The target was a putative phage tail protein from Weissella.

Target sequence: MAFTFNAEDIAMGAKGLGYAGKYNVMISDIRDAKQTKNGWDMRTIQFEVQDGSEKGATIMHNFMDDSQTTSGRPFRYREINAMLAATGGNFVGVTIDISNDEFMNKLKQAKFAVEVNEFEKSVDNDGKLHFNPRISGFGKVMPASEPDLNSPRPSANNAQANDPFTGAQPVSDKEMNDIFGPNNASDPFA

Starting minibinder: SDDRYRDLYVFDDRGEFRGVVRIRVRENYARFVLDRLRDLFPDVDWVTVIFREDGEYYRLRFDLDR

Here is the predicted structure of the unmutated complex.
């Protein structure tokens, strides 16, 4: 007599991140290489929180190949070098190629800390509103994750999809500096 | 008046400024703006929009990829 194992009895849903803050994470998934319509190489990496009240929460982040862009543009995703340094590996002299599966798969299960400074408001391709964790930095593993309980994830009320502008986040100081710069910047909004 | 406008300062997925898209306030709902941005920028997967509200600058992302 055999009985049927029911995976639904033990499977639980994925946990979304509830708060901004600083988190010890592990690379838990690296999605397939992608190229944007205008030819920019991209990789989406999933991080999983390893300790504390947010343990098991996932954070998705897109990494872009900076070598294909001119310097000084705002909103660039030039974070791959910072993440690699946080892993503790030695990448001096290594050609970084995010489209290379052999290189990227060696990063699976790497552990480090991320800082999530805000939840980015976005309109997806179906017109639905989201608030996604936005990584602002990478660092060494900490003694413990540090959720910021004063910075909860905003609720996406899809009945409010008619007004995407309400609740958008302020432009960060870094982004303002990228737009205006310390030298001879002009206001693009004049 | 009904002629109020919102200026959207549009940066593409490489971070390059593409220009200003002016919308009427009565046409500011998500699907209408999304469709307008898709029509204007068929060559990008997403844009970052900067807009001004009450003297402050705000950021909003639109995912344009189908």
């Amino acid at each position: 007599m055999a009985f049927t194992f029911n995976a639904e009895d033990i499977a639980m849903g994925a946990k979304g991140l509830g708060y901004a803050g600083k988190y010890n994470v592990m690379i838990s998934d690296i999605r397939d290489a992608k190229q944007t319509k205008n030819g920019w190489d991209m990789r989406t990496i999933q991080f999983e929180v390893q300790d504390g009240s947010e343990k098991g929460a996932t954070i998705m982040h897109n990494f872009m190949d900076d070598s294909q862009t001119t310097s000084g543009r705002p909103f660039r995703y030039r974070e791959i070098n910072a993440m690699l340094a946080a892993t503790g590996g030695n990448f001096v002299g290594v050609t970084i190629d995010i489209s290379n599966d052999e290189f990227m798969n060696k990063l699976k299960q790497a552990k480090f800390a991320v800082e999530v400074n805000e939840f980015e408001k976005s309109v997806d391709n179906d017109g639905k509103l989201h608030f996604n964790p936005r990584i602002s930095g990478f660092g060494k593993v900490m003694p413990a994750s540090e959720p910021d309980l004063n910075s909860p994830r905003p609720s996406a009320n899809n009945a409010q999809a008619n007004d995407p502008f309400t609740g958008a986040q302020p432009v960060s100081d870094k982004e303002m500096n990228d737009i205006f710069g310390p030298n001879n910047a002009s206001d693009p909004f004049a | 008046s009904d002629d109020r406008y919102r200026d959207l300062y549009v940066f593409d997925d490489r971070g390059e400024f593409r220009g200003v898209v002016r919308i009427r306030v009565r046409e500011n709902y998500a699907r209408f703006v999304l469709d307008r941005l898709r029509d204007l920028f068929p060559d990008v997967d997403w844009v970052t929009v900067i807009f001004r509200e009450d003297g402050e600058y705000y950021r909003l992302r639109f995912d344009l990829d189908r």

All structures and effects on binding described here were computed, not measured.

Engineered into the starting binder, the loop mutation Asp13→Glu and the strand 4 mutation Tyr58→Phe tightened predicted binding. Glu13 kept the hydrogen bond to target Asn38, and Phe58 lay against target Ala168, Gln169 and Pro170 as the tyrosine had, suggesting that the hydroxyl was dispensable. Neither mutation could be credited alone, and this candidate became the current lead.

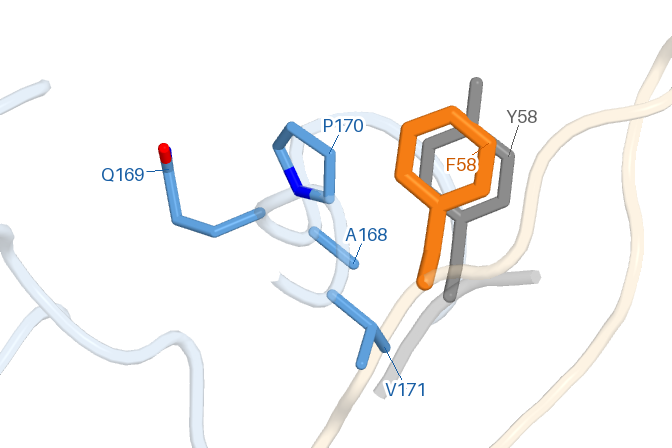
Tyr58→Phe beside target Ala168, Gln169 and Pro170, with the old side chain gray, the new one orange and target residues blue. The close-ups each come from a single predicted structure, whose polar contacts are dashed; the description keeps to bonds found in a majority of the models.

The Tyr29→Arg and Tyr57→Ala changes together helped predicted binding. In its loop, Arg29 still touched target Asn162. On strand 4, Ala57 retained the backbone hydrogen bond with target Val171 and the contacts with Val171 and Met176, so the large ring appeared unnecessary. Both mutations were carried forward.

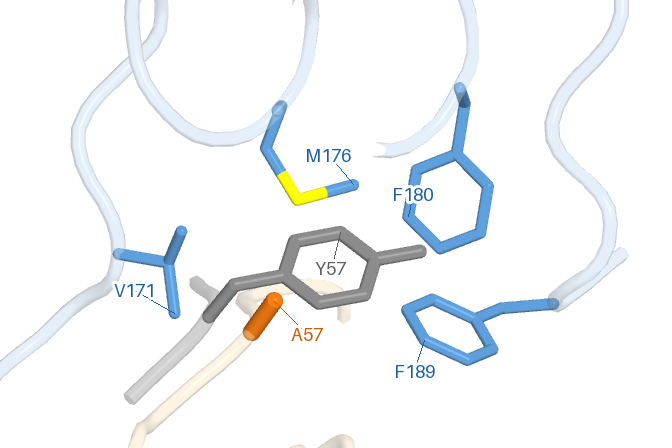
Tyr57→Ala near target Val171, Met176, Phe180 and Phe189.

The binding prediction for Ala30→Lys in helix 1 with Trp46→Leu in strand 3 was a large loss. Ala30 had nestled among target Val123, Ala161 and Pro164, whereas the longer lysine left the first two and reached target Gly127. Leu46 gave up the tryptophan's hydrophobic contacts with target Met42 and Met64. Either could explain the loss, and neither was kept.

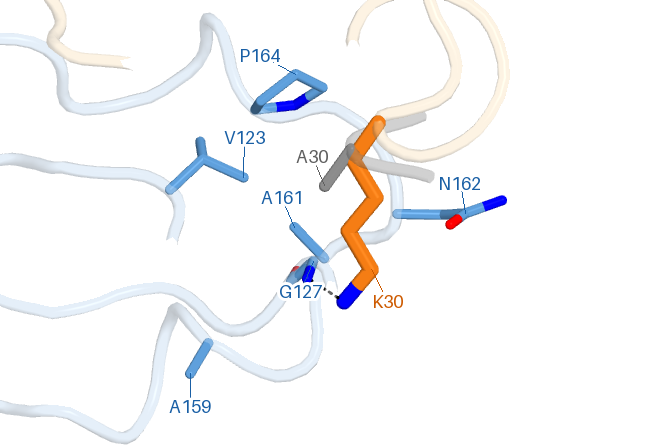
Ala30→Lys among target Val123, Gly127, Ala161 and Pro164.

Built into the current lead, Arg6→Phe in strand 1 and Phe62→Tyr in strand 4 loosened predicted binding. Phe6 still met target Phe165, and Tyr62 still met target Val123, so the contacts did not explain the decline. The candidate was set aside.

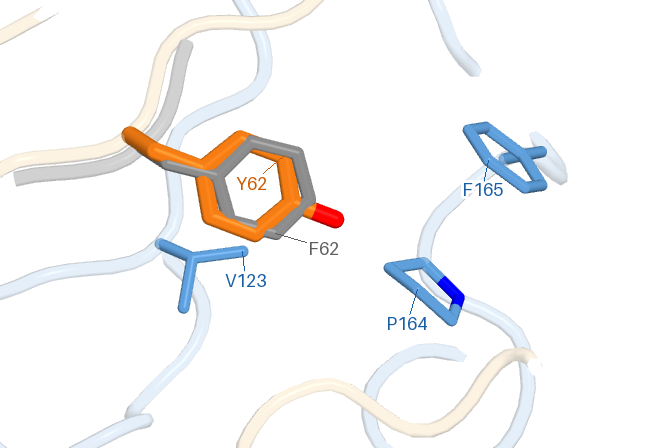
Phe62→Tyr beside target Val123, Pro164 and Phe165.

The Arg14→His and Leu34→Phe changes hurt modelled binding. Loop residue His14 stayed against target Trp40 and added Arg76, while Phe34 in helix 1 extended its reach from target Asn125 to Val123 and Asp124. However, binder Arg38 and Asp65 lost their hydrogen bonds to target Asn125, perhaps because the bulkier ring disturbed that loop. Both mutations were dropped.

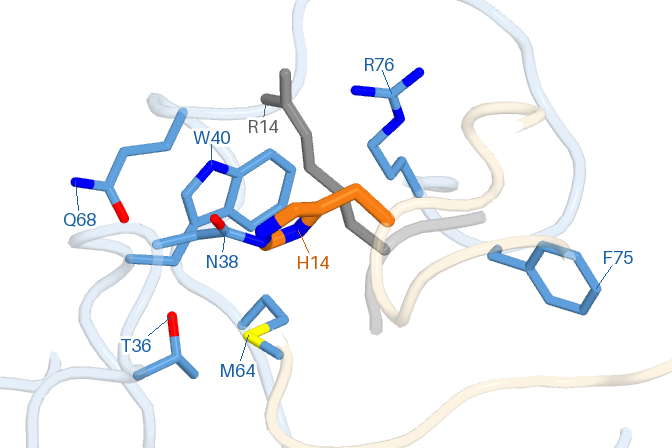
Arg14→His near target Trp40, Met64 and Arg76.

For Ala30→Val with Trp46→Phe, the computed result was much weaker binding. Val30 lost touch with target Ala161 and met Gly127, much as lysine had. Phe46 held on to target Met64 but not Met42. Even these conservative replacements may have been too large at one site or too small at the other, and the current lead stood.

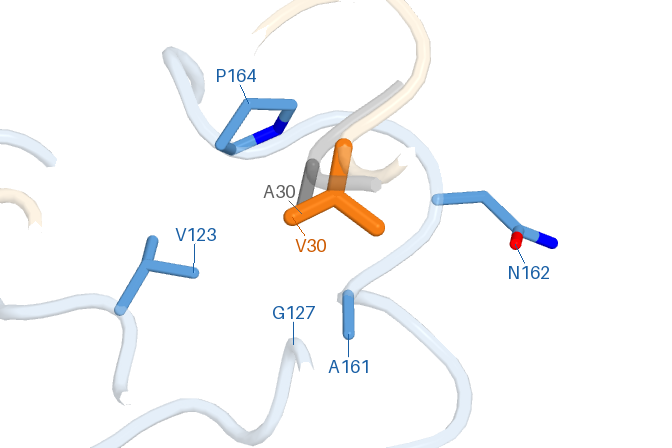
Ala30→Val among target Val123, Gly127, Ala161 and Pro164.

Introduced together, Arg6→Tyr and Arg59→Gly greatly loosened predicted binding and were discarded. The candidate could not be placed reliably on the target, leaving only the old contacts as clues. Arg6 had rested on target Phe165, and Arg59 in strand 4 had formed salt bridges with target Glu118, Glu120 and Glu175. Glycine offers that acidic cluster no charge and also tends to destabilize strands.

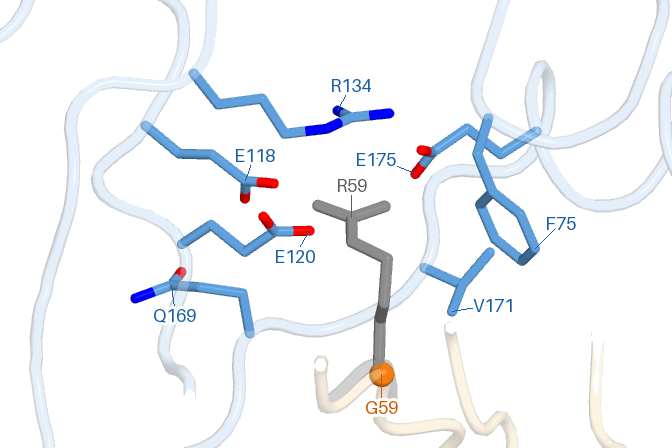
Arg59→Gly, overlaid on the earlier design's pose, near target Glu118, Glu120 and Glu175.

The Leu8→Gln, Phe58→Trp and Arg66→Ala changes hurt predicted binding badly. Gln8 in strand 1 remained against target Phe165, but a polar amide probably suited that ring less than leucine did, and binder Ile23 lost its contact there too. Trp58 kept the same target neighbors as phenylalanine, while the binder's terminal residue 66 only grazed the target in either form. None was retained.

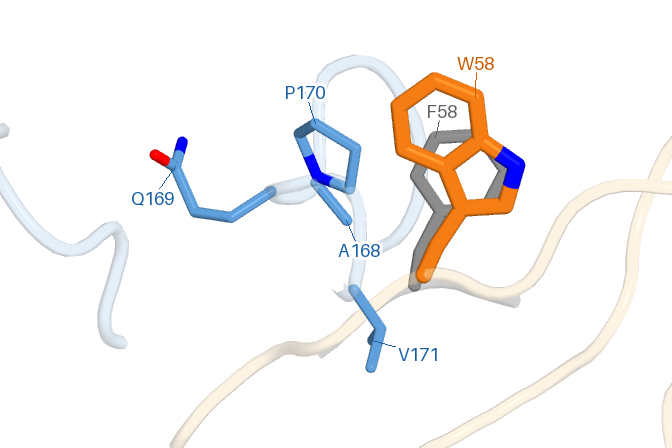
Phe58→Trp beside target Ala168, Gln169 and Pro170.

The binding prediction for Arg31→His with Arg66→Tyr was essentially no change. In helix 1, Arg31 had only brushed target Asp126 and Gly127, and His31 found no consistent partner. Tyr66 gained contact with target Met42 and hydrogen bonds to Asn62 and Asn125. Losses elsewhere, including binder Ala30's contact with target Pro164, may have offset this. The current lead was unchanged.

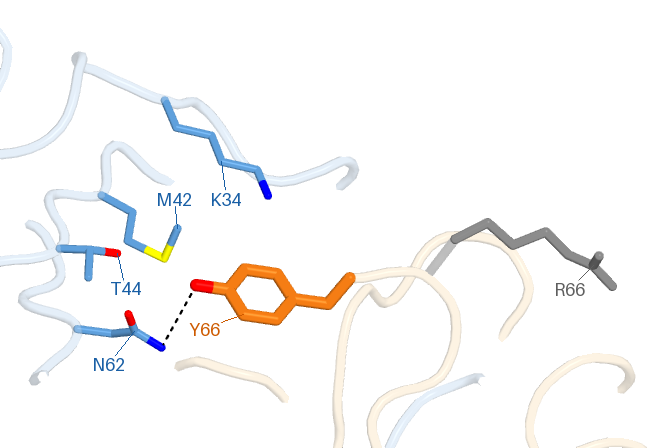
Arg66→Tyr near target Met42 and Asn62, with the old binder overlaid on the new pose.

Engineered into the current lead, Arg6→Lys and Ala30→His sharply loosened modelled binding. Lys6 preserved the contact with target Phe165. His30 hydrogen-bonded to the backbone of target Ala161 but left Val123 for Gly127. The candidate was dropped, and the repeated losses with larger residues at binder position 30 suggested limited room, although that position never changed alone.

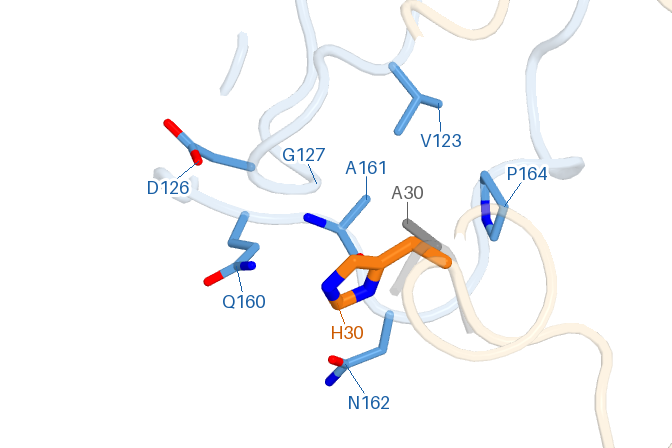
Ala30→His among target Val123, Gly127, Ala161 and Pro164.

The loop changes Arg29→Leu and Pro42→Ala were predicted to hurt binding severely. Leu29 still touched target Asn162, and Ala42 kept the backbone hydrogen bond to target Lys37, so their own contacts explained little. Binder Ala30 did lose its backbone bond with target Ala161, and removing proline may have made a loop more flexible. Neither mutation advanced.

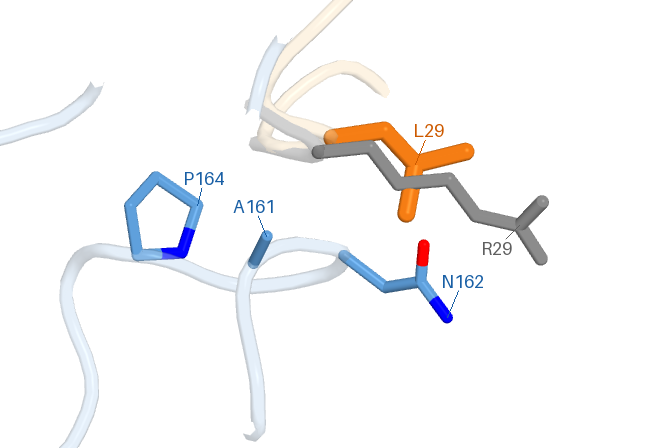
Arg29→Leu beside target Ala161, Asn162 and Pro164.

For Arg14→Val, Asn28→Ser and Arg31→Leu, the computed result was a gain in binding. Val14 kept target Trp40 and added Met64, Asp66 and a backbone hydrogen bond to Arg73, suggesting that a compact hydrophobic residue suited this patch. Leu31 settled against target Gly127, which arginine had only skimmed. Loop residue Ser28 stayed on target Phe165 but gave up a hydrogen bond to Asp163, which now formed a salt bridge with binder Arg6. All three mutations entered the current lead, their separate contributions unknown.

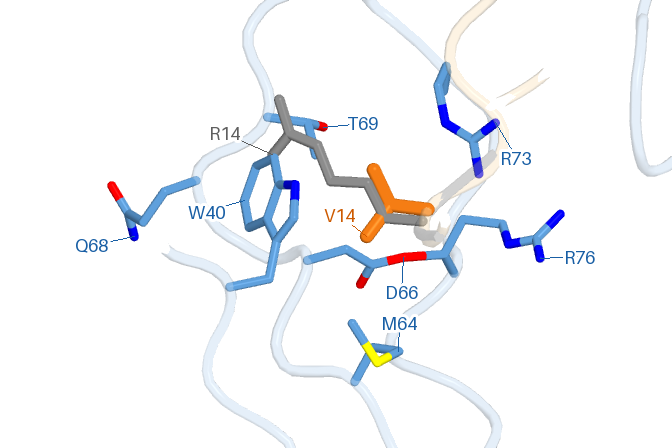
Arg14→Val near target Trp40, Met64, Asp66 and Arg73.

Added to that lead, Glu16→Arg and Phe58→Ile loosened predicted binding. Loop residue Arg16 added a hydrogen bond to its existing neighbor, target Ser71, and Ile58 touched the same target residues as phenylalanine. The cost may have been indirect, since binder Gly15 lost its backbone bond to target Arg73 and binder Phe51 parted from target Ala168. The pair was not kept.

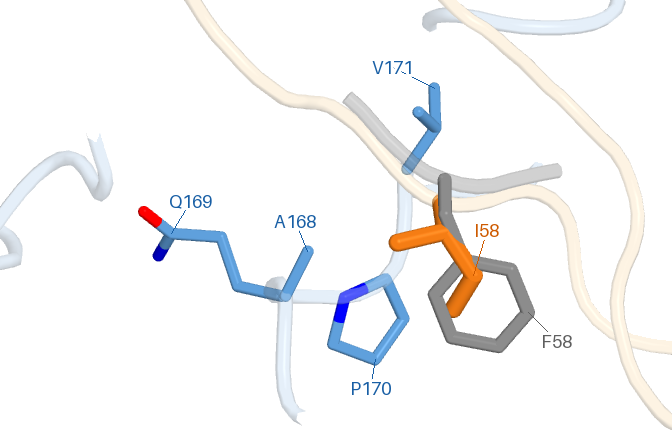
Phe58→Ile beside target Ala168, Gln169 and Pro170.

The Glu13→Lys, Ser28→Gly and Arg59→Lys changes hurt computed binding and were also left behind. Lys13 gained contacts with target Thr36, Trp40 and Met64, but binder Val14 lost its hold on target Met64 and Asp66. Gly28 scarcely reached target Phe165. Lys59 paired with target Glu118 and Glu175 but not Glu120, suggesting that arginine's broader charged group spanned the cluster better.

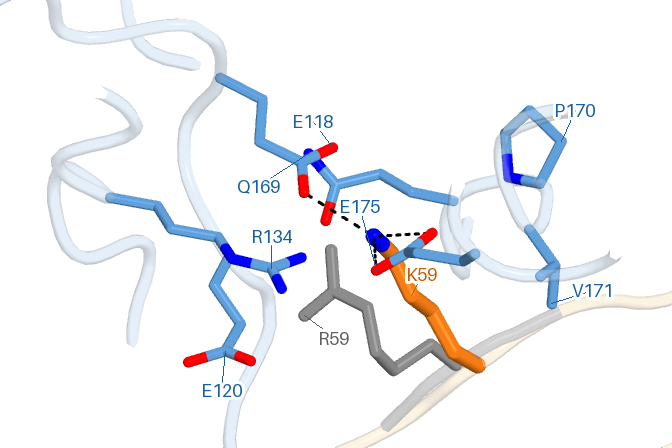
Arg59→Lys among target Glu118, Glu120, Arg134 and Glu175.

The binding prediction for Tyr9→Ala with Phe58→Asn was about level with the current lead, which stayed in place. Ala9 in strand 1 still touched target Pro188 and Phe189, while Asn58 kept target Ala168 and Gln169 but lost Pro170. Neither binder position appeared to require an aromatic ring.

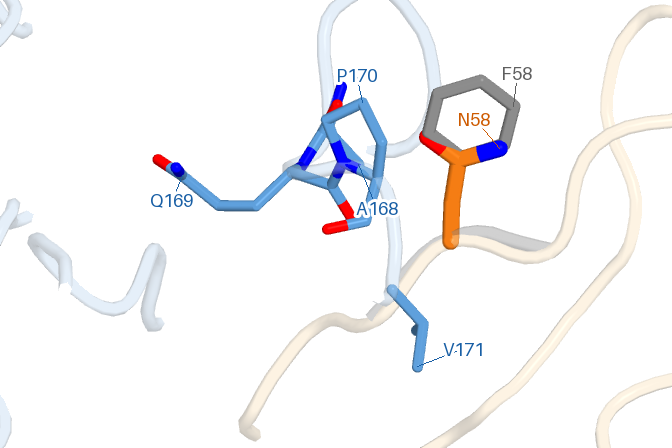
Phe58→Asn beside target Ala168, Gln169 and Pro170.

Built into the current lead, Leu31→Met, Arg59→Lys and Phe62→Asp greatly weakened predicted binding. No dependable model of the complex emerged, and the candidate was discarded. Leu31 had touched target Gly127, Arg59 the acidic cluster, and Phe62 target Val123 and Phe165. Placing aspartate's charge against those last two hydrophobic residues was a plausible cause, though the other mutations could have contributed.

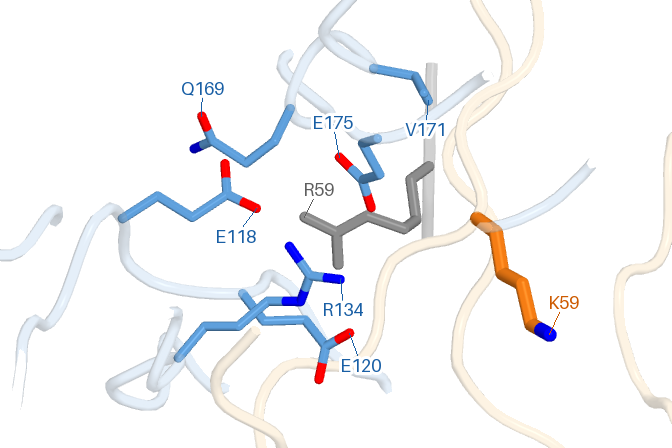
Arg59→Lys, overlaid on the earlier design's pose, near target Glu118, Glu120 and Glu175.

The Glu16→Asp and Arg61→Thr changes were roughly neutral for predicted binding and were not adopted. Asp16 stayed against target Ser71 and gained hydrogen bonds to it and Thr69. On strand 4, Thr61 lost arginine's contacts with target Glu120 and Ser122 but preserved the backbone pairing with Lys121 and Val123, which may have mattered more than the side chain.

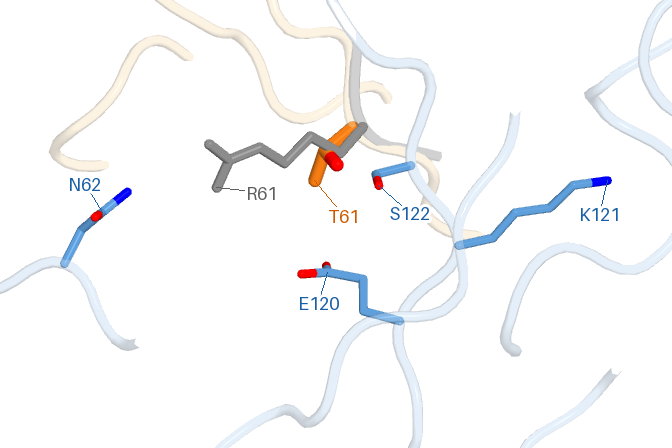
Arg61→Thr near target Glu120, Lys121 and Ser122.

For Ser28→Leu, Arg52→Glu and Ala57→Glu, the computed result was a large loss of binding. Leu28 still met target Phe165, but the binder shifted, and its Arg6 and Leu8 came away from that ring. Glu52 in strand 3 lost target Phe189, and Glu57 lost both packing and backbone pairing with target Val171. The added negative charges probably suited these hydrophobic neighbors poorly, and the candidate was dropped.

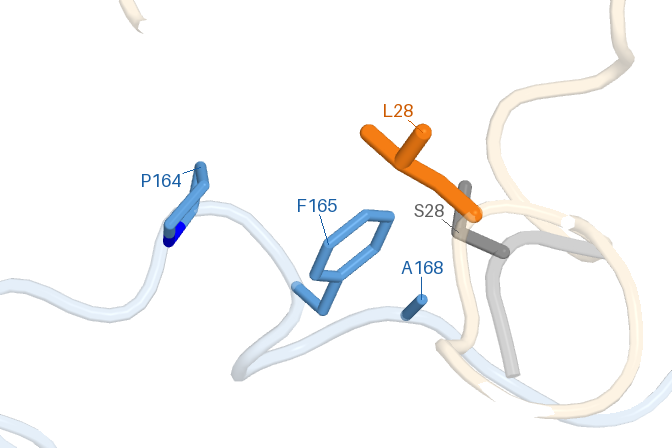
Ser28→Leu near target Pro164, Phe165 and Ala168, with the old binder overlaid on the new pose.

The best design overall carried Asp13→Glu, Arg14→Val, Asn28→Ser, Tyr29→Arg, Arg31→Leu, Tyr57→Ala and Tyr58→Phe. It was predicted to bind far better than the starting binder, and its interface was modelled with confidence.

Final sequence: SDDRYRDLYVFDEVGEFRGVVRIRVRESRALFVLDRLRDLFPDVDWVTVIFREDGEAFRLRFDLDR

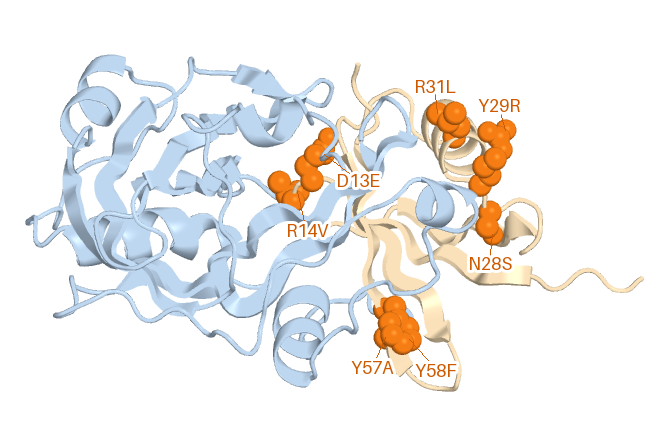
The whole final complex, with the target pale blue, the binder pale orange and side chains that differ from the start as orange spheres.

Because mutations always came in groups, the preferences of individual positions remained inferences. The predictions favored a binder whose strand 4 paired with the target backbone through positions 57, 59, 61 and 63, with Arg59 facing target Glu118, Glu120 and Glu175. They favored hydrophobic binder residues around target Phe165, including Leu8, Ile23, Val33, Phe51, Leu60 and Phe62, with Arg6 alongside reaching target Asp163. Elsewhere on the binder, they favored alanine at 30 and 57, tryptophan at 46 against target Met42 and Met64, and a compact hydrophobic residue at 14 beside target Trp40.

Binder positions 9 and 61 tolerated smaller side chains, and 58 did not need a ring. The predictions argued against enlarging Ala30, shrinking Trp46, replacing Arg6 or Arg59, adding polarity at 8 or 62, and placing acidic residues at 52 and 57.